# Mutational analysis of a nanobody designed against Ruminococcus TnpV

## Sequences and binding site

Target, the TnpV protein from Ruminococcus: MSESREKALLATYGEWGTRYRRYLIDHDKEKYYTLLSAGEFFNYITEINMKAEHLYDKTVRDLEAKKQITTELKKSDPNLWQNKMNAIEKQAEEFVLRMMILSEK

Starting nanobody (VHH): QVKLEESGGGLVQAGGSLRLSCAASGRWSDLDLVGWFRQTPGKERELVAAILNEFDLTHYADSVKGRFTISRDNAKSTVYLQMNSLKPEDTAVYYCAALDDTNVLTYWGPGTQVTVSS

Structure prediction before any mutation:
Amino acid sequence: MSESREKALLATYGEWGTRYRRYLIDHDKEKYYTLLSAGEFFNYITEINMKAEHLYDKTVRDLEAKKQITTELKKSDPNLWQNKMNAIEKQAEEFVLRMMILSEK
Amino acid sequence: QVKLEESGGGLVQAGGSLRLSCAASGRWSDLDLVGWFRQTPGKERELVAAILNEFDLTHYADSVKGRFTISRDNAKSTVYLQMNSLKPEDTAVYYCAALDDTNVLTYWGPGTQVTVSS
């Protein structure tokens, strides 16, 4: 996939929506073509993207609180803070990707 | 092949507690994400709580946070939802659902009714 096409998909559908579009193409073609033929694909995918963005933000905030990743830590040990943030952001991303699939079945 | 079956639902007074169980038969080790969803007639199904084994991650809807606890017992091939301080708004059919470790196959139980009387 060219960089230009990837950029266009991200601008149209968002990061999560672009990933869910790929999932449908690869694993649920009937739903993909049904939504396209009904003219509903854009609205459906952008709604999924909006829900995924919300879930991601909430999950990161919940993990920050649970693991006590605070502004004080960022000031006192910024490298440790960044490492902890990278880990919870990866966990939140993996959770949201799986939840998009499960929630929409 | 995995089959999920919920149990522990029923009628309870507001302020009471219930523990739901989701027993899995078949390839338990293939399941990575397990969640509890609930649905009332005429409304969209909503996520209540989820547990993701890979990172030992638990997640809760805001409406149940602090009242409900999800847990996983791999030896018993079971996921639990401990529901405390129940409110009439918690009345719904509760479904256990799971995603396999390839992120392709989903499994859904038939559901269990929870009714919370005021």
């Amino acid at each position: 996939m060219s960089e230009s096409r990837e950029k266009a998909l991200l601008a149209t559908y968002g990061e999560w929506g672009t990933r869910y579009r790929r999932y449908l193409i690869d694993h649920d073609k009937e739903k993909y073509y049904t939504l396209l033929s009904a003219g509903e694909f854009f609205n459906y995918i952008t709604e999924i993207n909006m829900k995924a963005e919300h879930l991601y933000d909430k999950t990161v905030r919940d993990l920050e609180a649970k693991k006590q990743i605070t502004t004080e830590l960022k000031k006192s040990d910024p490298n440790l803070w960044q490492n902890k943030m990278n880990a919870i952001e990866k966990q939140a991303e993996e959770f949201v990707l799986r939840m998009m699939i499960l929630s929409e079945k | 092949q995995v089959k999920l079956e919920e149990s522990g639902g029923g009628l309870v007074q507001a302020g009471g507690s219930l523990r739901l169980s989701c027993a899995a038969s078949g390839r338990w080790s293939d399941l990575d994400l397990v969640g509890w969803f609930r649905q009332t007639p005429g409304k969209e199904r909503e996520l209540v709580a989820a547990i993701l084994n890979e990172f030992d991650l638990t997640h809760y809807a805001d409406s149940v946070k602090g009242r409900f606890t999800i847990s996983r017992d791999n030896a018993k091939s079971t996921v639990y939802l401990q529901m405390n301080s129940l409110k009439p708004e918690d009345t719904a059919v509760y479904y256990c659902a799971a995603l396999d470790d390839t992120n392709v196959l989903t499994y859904w139980g038939p559901g269990t009714q929870v009714t919370v009387s005021s």

The site was largely helical. At its centre, target Phe95, Met99 and Leu102 offered a hydrophobic surface beside Arg98, whose side chain combines a nonpolar stem with a charged tip. Binder Leu33 in CDR1 lay across this group, while binder Asp32 and Glu54 formed salt bridges with the arginine. CDR2 extended toward target Gln91 and Glu94, CDR3 reached target Ile101 and His27, and the framework met the target's C-terminal end.

Residues are numbered sequentially along each chain, without an antibody numbering scheme. All structures and effects on binding were computed, and none has been tested by experiment. Each round mutated the best design so far, termed the template, and was judged against it.

## Round 1: L52M, F55L and L99I

Together, L52M, F55L and L99I were predicted to impair binding. Met52 in CDR2 and Ile99 in CDR3 kept their predecessors' partners, but binder Leu55 only grazed target Gln91 and Glu94, against which the phenylalanine had rested. Binder Glu54 also lost its salt bridge to target Arg98. Either loss may have contributed, and the starting design remained the template.

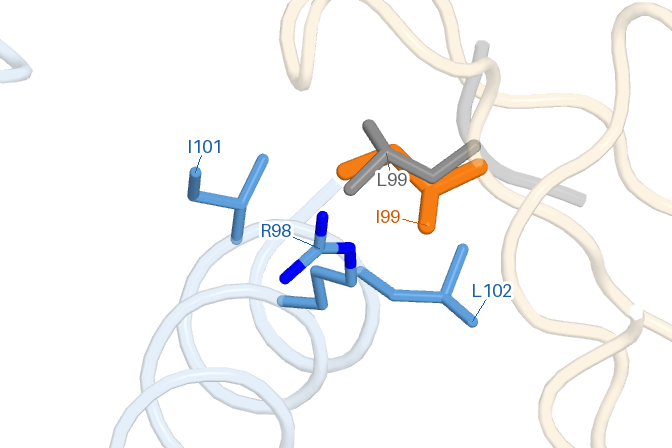
L99I beside target Arg98, Ile101 and Leu102, with the old side chain gray, the new one orange and target residues blue. Dashes in these pictures mark polar contacts in a single prediction; a bond that most other predictions lack is treated as absent in the text.

## Round 2: L33R, F55K and L57W

The variant carrying L33R, F55K and L57W was expected to be a far weaker binder. It could not be placed reliably on the target, leaving its contacts unknown. One plausible liability was the charge replacing binder Leu33, since arginine would be costly to bury against target Phe95, Met99 and Leu102, next to the positive Arg98.

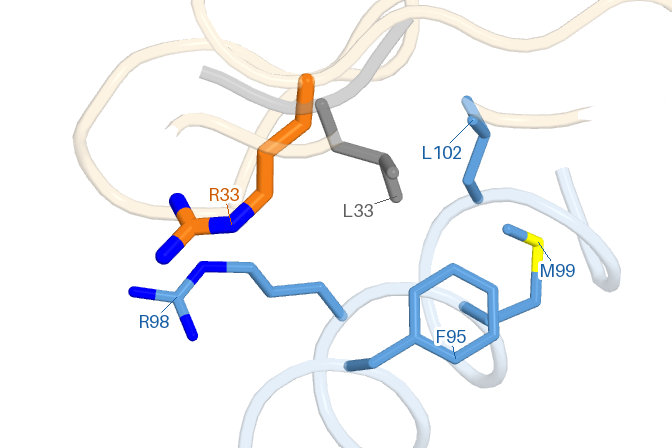
L33R overlaid on the template's pose, with target Phe95, Arg98, Met99 and Leu102.

## Round 3: T58I, A98E and N103S

Combining T58I in CDR2 with A98E and N103S in CDR3 was predicted to impair binding severely. The original residues made only marginal contacts, and the variant gave no dependable structure to explain the result. Binder Ala98 had been near target Leu102, so glutamate may have brought charge into unsuitable surroundings.

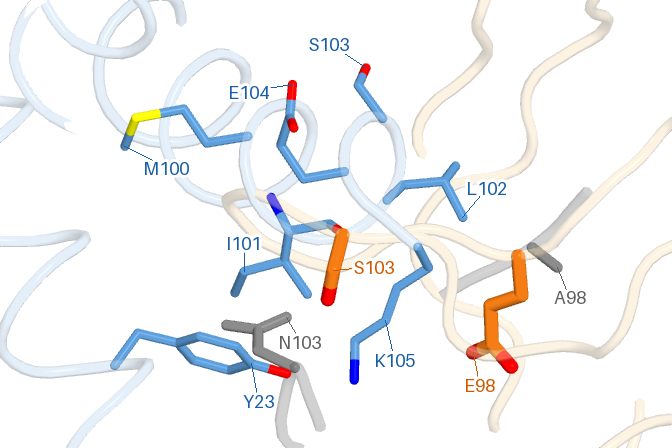
N103S and A98E overlaid on the template's pose, with target Tyr23 and Met100 through Lys105.

## Round 4: L33M and L52I

With L33M and L52I, the nanobody was predicted to bind more weakly. Both positions retained their target partners, but binder Ala50 lost contact with target Phe95, binder Phe55 left target Gln91, and framework Arg45 lost its hydrogen bond to the backbone of target Ser103. Changing shape while preserving hydrophobicity apparently disturbed the fit elsewhere.

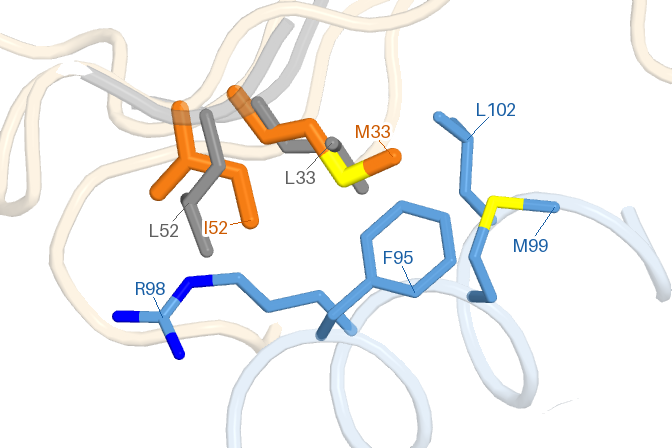
L33M and L52I with target Phe95, Arg98, Met99 and Leu102.

## Round 5: L52S and F55Y

The CDR2 mutations L52S and F55Y were predicted to improve binding, and both entered the template. The smaller Ser52 still touched target Phe95 but no longer reached Arg98, against which binder Asp32 now packed. Binder Tyr55 stayed on target Gln91, left Glu94 and made a backbone hydrogen bond to Lys66. Binder Ala50 moved from target Phe95 to Met99. Less bulk at position 52 may have let the loop settle differently, although neither mutation was tested alone.

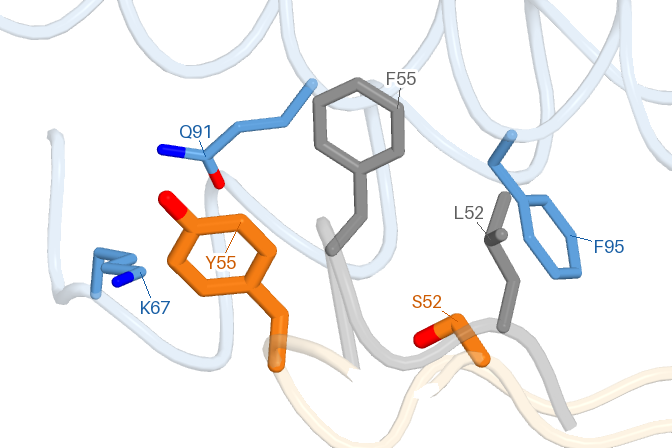
F55Y and L52S with target Lys67, Gln91 and Phe95, the previous binder overlaid on the new pose.

## Round 6: D32S and D101A

Removing negative charge through D32S in CDR1 and D101A in CDR3 was predicted to stabilize the complex, and the pair was carried forward. Binder Ser32 remained against target Arg98 without the former salt bridge, and binder Ala101 brushed that arginine where aspartate had made no lasting contact. Binder His59 also gained contact with target Phe95. The aspartates may have cost more to desolvate than their charge repaid.

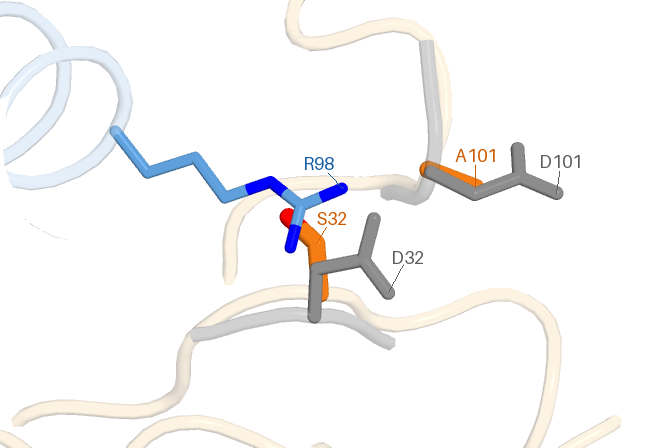
D32S and D101A with target Arg98.

## Round 7: D56L and L57V

A weaker binder was expected from D56L and L57V in CDR2. In the current template, binder Leu57 lay against target Thr59, Leu63 and Phe95, and the shorter valine failed to reach Thr59. Binder position 56 only skimmed target Lys66 with either side chain, which made reduced reach at position 57 the more evident explanation.

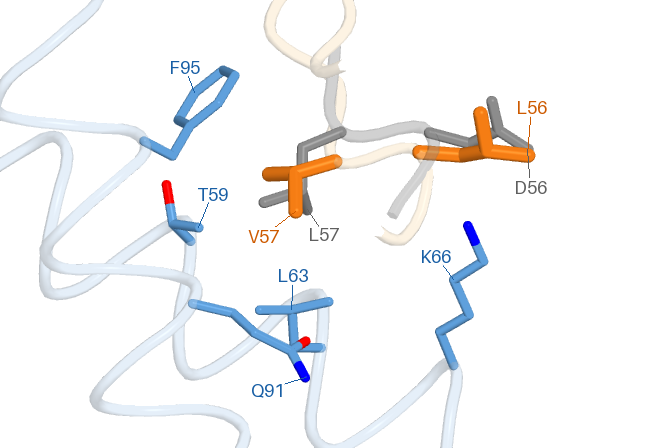
L57V and D56L with target Thr59, Leu63, Lys66, Gln91 and Phe95.

## Round 8: G35R, Y55F and N103T

G35R, Y55F and N103T were predicted to destabilize the complex greatly, and no trustworthy binding geometry emerged. In the template, binder Asn103 made a backbone hydrogen bond to target Tyr23, hydrogen-bonded to Arg98 and touched Ile101. Threonine might have disrupted this arrangement, or the arginine replacing binder Gly35 might have lacked room near target Leu102.

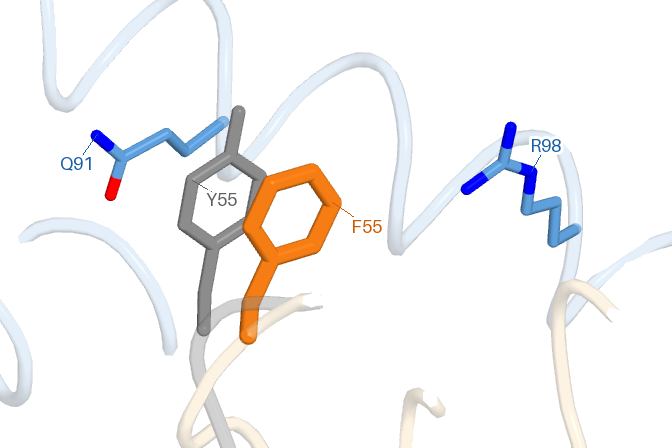
Y55F overlaid on the template's pose, with target Gln91 and Arg98.

## Round 9: L57I and V104L

Predicted binding was essentially unchanged by L57I and V104L, so the template was kept. Binder Ile57 preserved the leucine's contacts and added target Gln91, while Leu104 in CDR3 met target His27 as valine had. Binder Glu54 regained its salt bridge to target Arg98, but binder His59 lost target Met99. Gains and losses seemingly balanced.

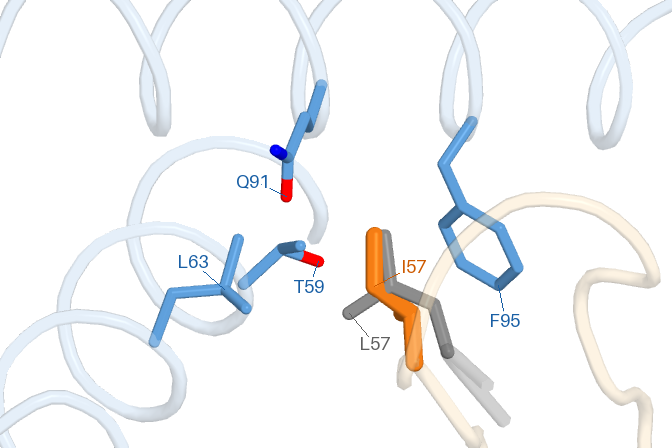
L57I with target Thr59, Leu63, Gln91 and Phe95.

## Round 10: Y55I, L57Y and V104I

The nanobody bearing Y55I, L57Y and V104I was predicted to bind more weakly. The new isoleucines maintained contact with target Gln91 and His27, and binder Tyr57 added a hydrogen bond to target Asp62. Binder His59 lost target Met99, but it had also done so in round 9 without a net penalty. The contacts therefore offered no clear explanation.

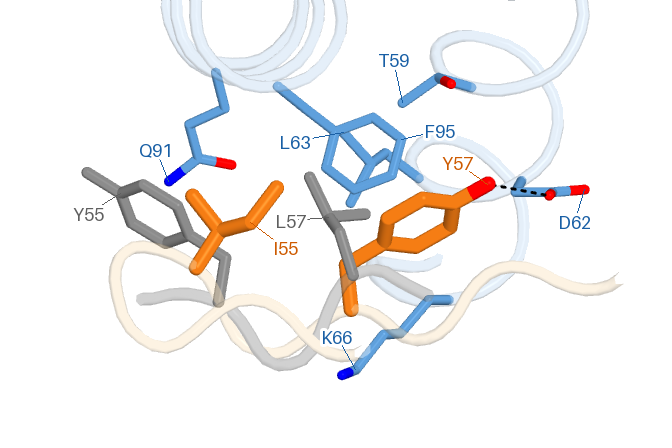
L57Y and Y55I with target Thr59, Asp62, Leu63, Lys66, Gln91 and Phe95.

## Round 11: Y55A and A101T

Y55A and A101T were predicted to leave binding about the same and were not adopted. Binder Ala55 gave up the ring's contact with target Gln91 but made a backbone hydrogen bond to Lys66. Binder Thr101, like alanine, scarcely met target Arg98. An aromatic ring at position 55 thus appeared dispensable in this background.

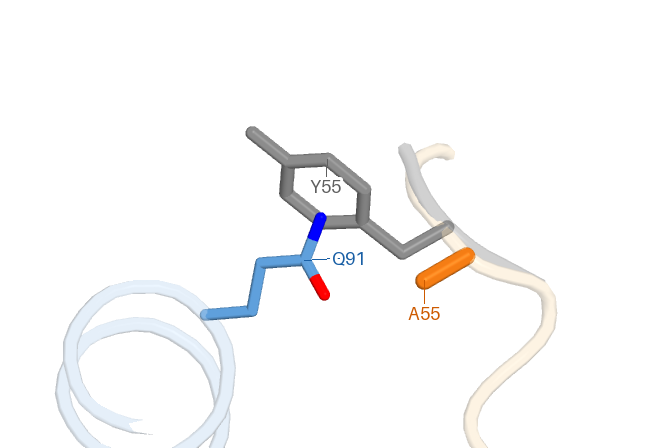
Y55A beside target Gln91.

## Round 12: L33F, E54G and N103T

Introducing L33F, E54G and N103T was predicted to impair binding sharply. Binder Phe33 kept the leucine's partners, and position 54 had no persistent contact before or after. Binder Thr103 touched target Arg98 and Ile101 but lacked the hydrogen bonds to Tyr23 and Arg98, while framework Arg45 lost its bond to the backbone of target Lys105. Lost polar contacts, extra bulk at the centre, or both could have been responsible.

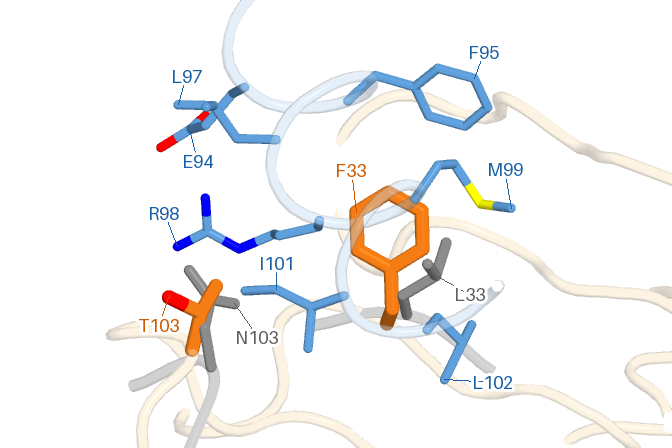
L33F and N103T with target residues including Phe95, Arg98, Met99, Ile101 and Leu102.

## Round 13: S52R and T106I

The pair S52R and T106I was predicted to destabilize the complex. Binder Arg52 formed a salt bridge with target Glu94 but also brought its positive charge close to target Arg98. In CDR3, Ile106 gained contact with target Leu102 at the expense of threonine's hydrogen bond to Lys105. Repulsion and the missing bond may have outweighed the additions.

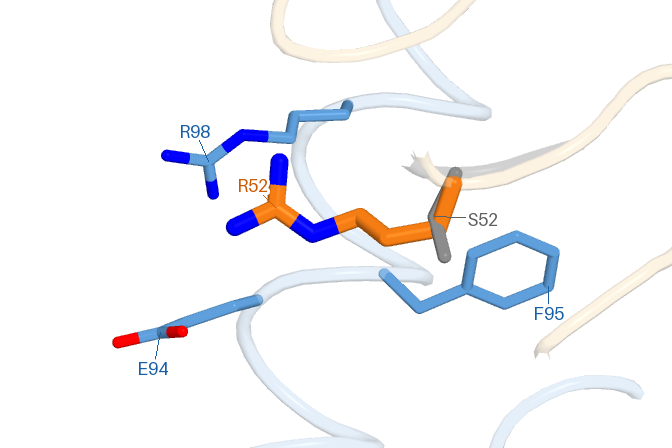
S52R with target Glu94, Phe95 and Arg98.

## Round 14: L57I and D100G

With L57I and D100G, the design was expected to bind about as well as the template, which was retained. Binder Ile57 again added target Gln91, and CDR3 position 100 had no stable target contact in either form. A hydrogen bond from binder Tyr55 to target Glu94 and a salt bridge from binder Glu54 to target Arg98 appeared without evident net benefit.

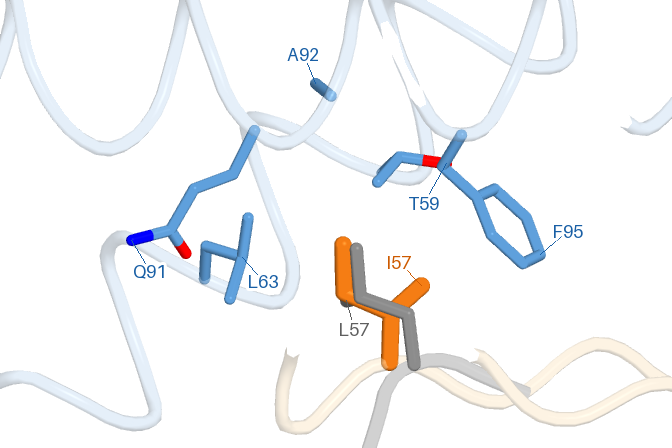
L57I with target Thr59, Leu63, Gln91, Ala92 and Phe95.

## Round 15: L33M, L57S and T58M

Much weaker binding was predicted for L33M, L57S and T58M. Binder Met33 lost target Met99, and the small, polar Ser57 lost target Thr59 and Leu63, while binder position 58 stayed peripheral. Hydrogen bonds from binder Arg45 and Asn103 to target Lys105 and Tyr23, respectively, also disappeared. Poorer hydrophobic coverage may have loosened the whole interface.

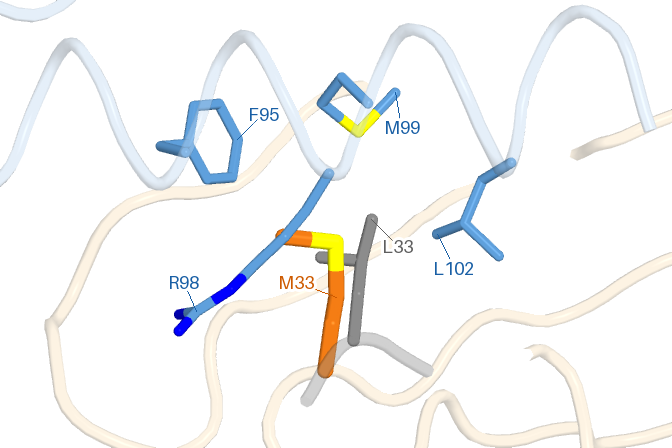
L33M with target Phe95, Arg98, Met99 and Leu102.

## Round 16: N53L, D56G and L57I

The CDR2 variant carrying N53L, D56G and L57I was predicted to bind more tightly and became the template. Binder Ile57 added target Gln91, whereas Leu53 and Gly56 made no sustained target contact. New hydrogen bonds joined binder Ser32 and the Ala101 backbone to target Arg98, and binder Tyr55 to target Glu94, although binder Val104 left target His27. Because earlier variants containing L57I had been neutral, positions 53 and 56 may have contributed indirectly, perhaps through the backbone freedom of glycine.

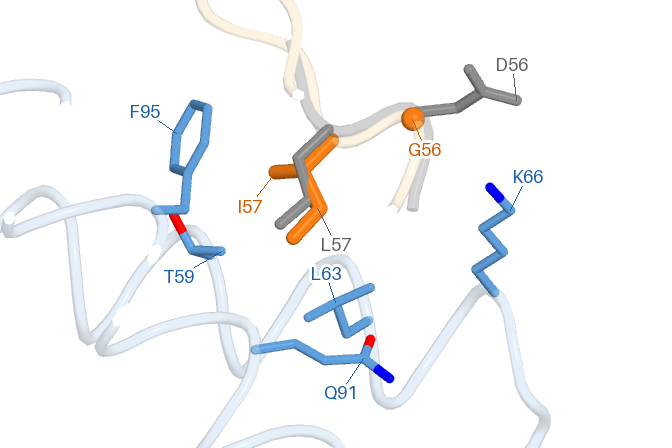
L57I and D56G with target Thr59, Leu63, Lys66, Gln91 and Phe95.

## Round 17: L33Y, Y55W and I57Q

L33Y, Y55W and I57Q were expected to yield a much weaker binder and were not kept. Binder Tyr33 retained only target Arg98, binder Trp55 lost target Gln91 and Glu94, and binder Gln57 merely grazed target Leu63 and Gln91. Binder positions 33, 52 and 57 all withdrew from target Phe95, suggesting that the added bulk and polarity fitted poorly on the hydrophobic centre.

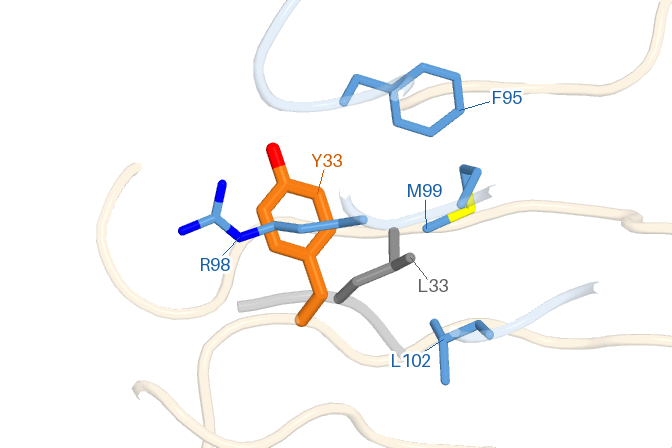
L33Y with target Phe95, Arg98, Met99 and Leu102.

## The final design

The best design arose in round 16 and was predicted to bind far more tightly than the starting nanobody, with a confidently modelled interface. It carried D32S, L52S, N53L, F55Y, D56G, L57I and D101A.

Final sequence: QVKLEESGGGLVQAGGSLRLSCAASGRWSDLSLVGWFRQTPGKERELVAAISLEYGITHYADSVKGRFTISRDNAKSTVYLQMNSLKPEDTAVYYCAALDATNVLTYWGPGTQVTVSS

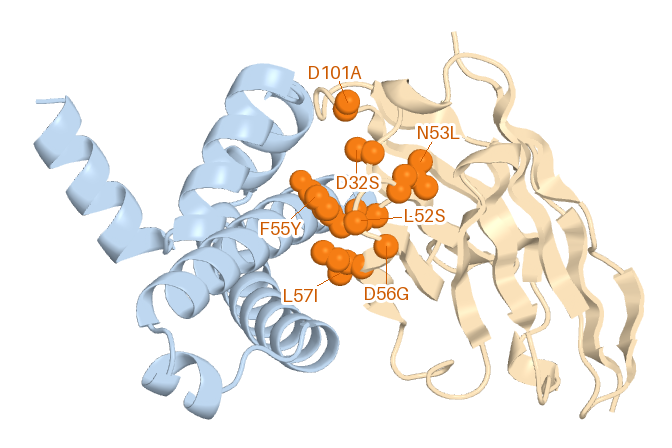
The final complex, with the target pale blue, the binder pale orange and side chains differing from the start as orange spheres.

## What the target favored in a binder

The predictions favored medium-sized aliphatic side chains over the hydrophobic centre: binder Leu33 on target Phe95, Arg98, Met99 and Leu102, and leucine or isoleucine at binder position 57 on target Thr59, Leu63 and Phe95. Every variant with another residue at either position fared worse, although mutations always came in groups and individual effects remain inferred. Binder Phe37, Ala50 and His59 extended this coverage, and framework Arg45 held the backbone of target Lys105.

Around target Arg98, the predictions favored neutral partners, with serine at binder positions 32 and 52, leucine at 99, alanine at 101 and a hydrogen-bonding asparagine at 103. Binder Tyr55 suited the polar edge at target Gln91 and Glu94, though alanine was tolerated in one background. The changes to avoid, on these predictions, were replacing binder Asn103, placing positive charge near target Arg98, and introducing aromatic, polar or undersized side chains at binder positions 33 and 57.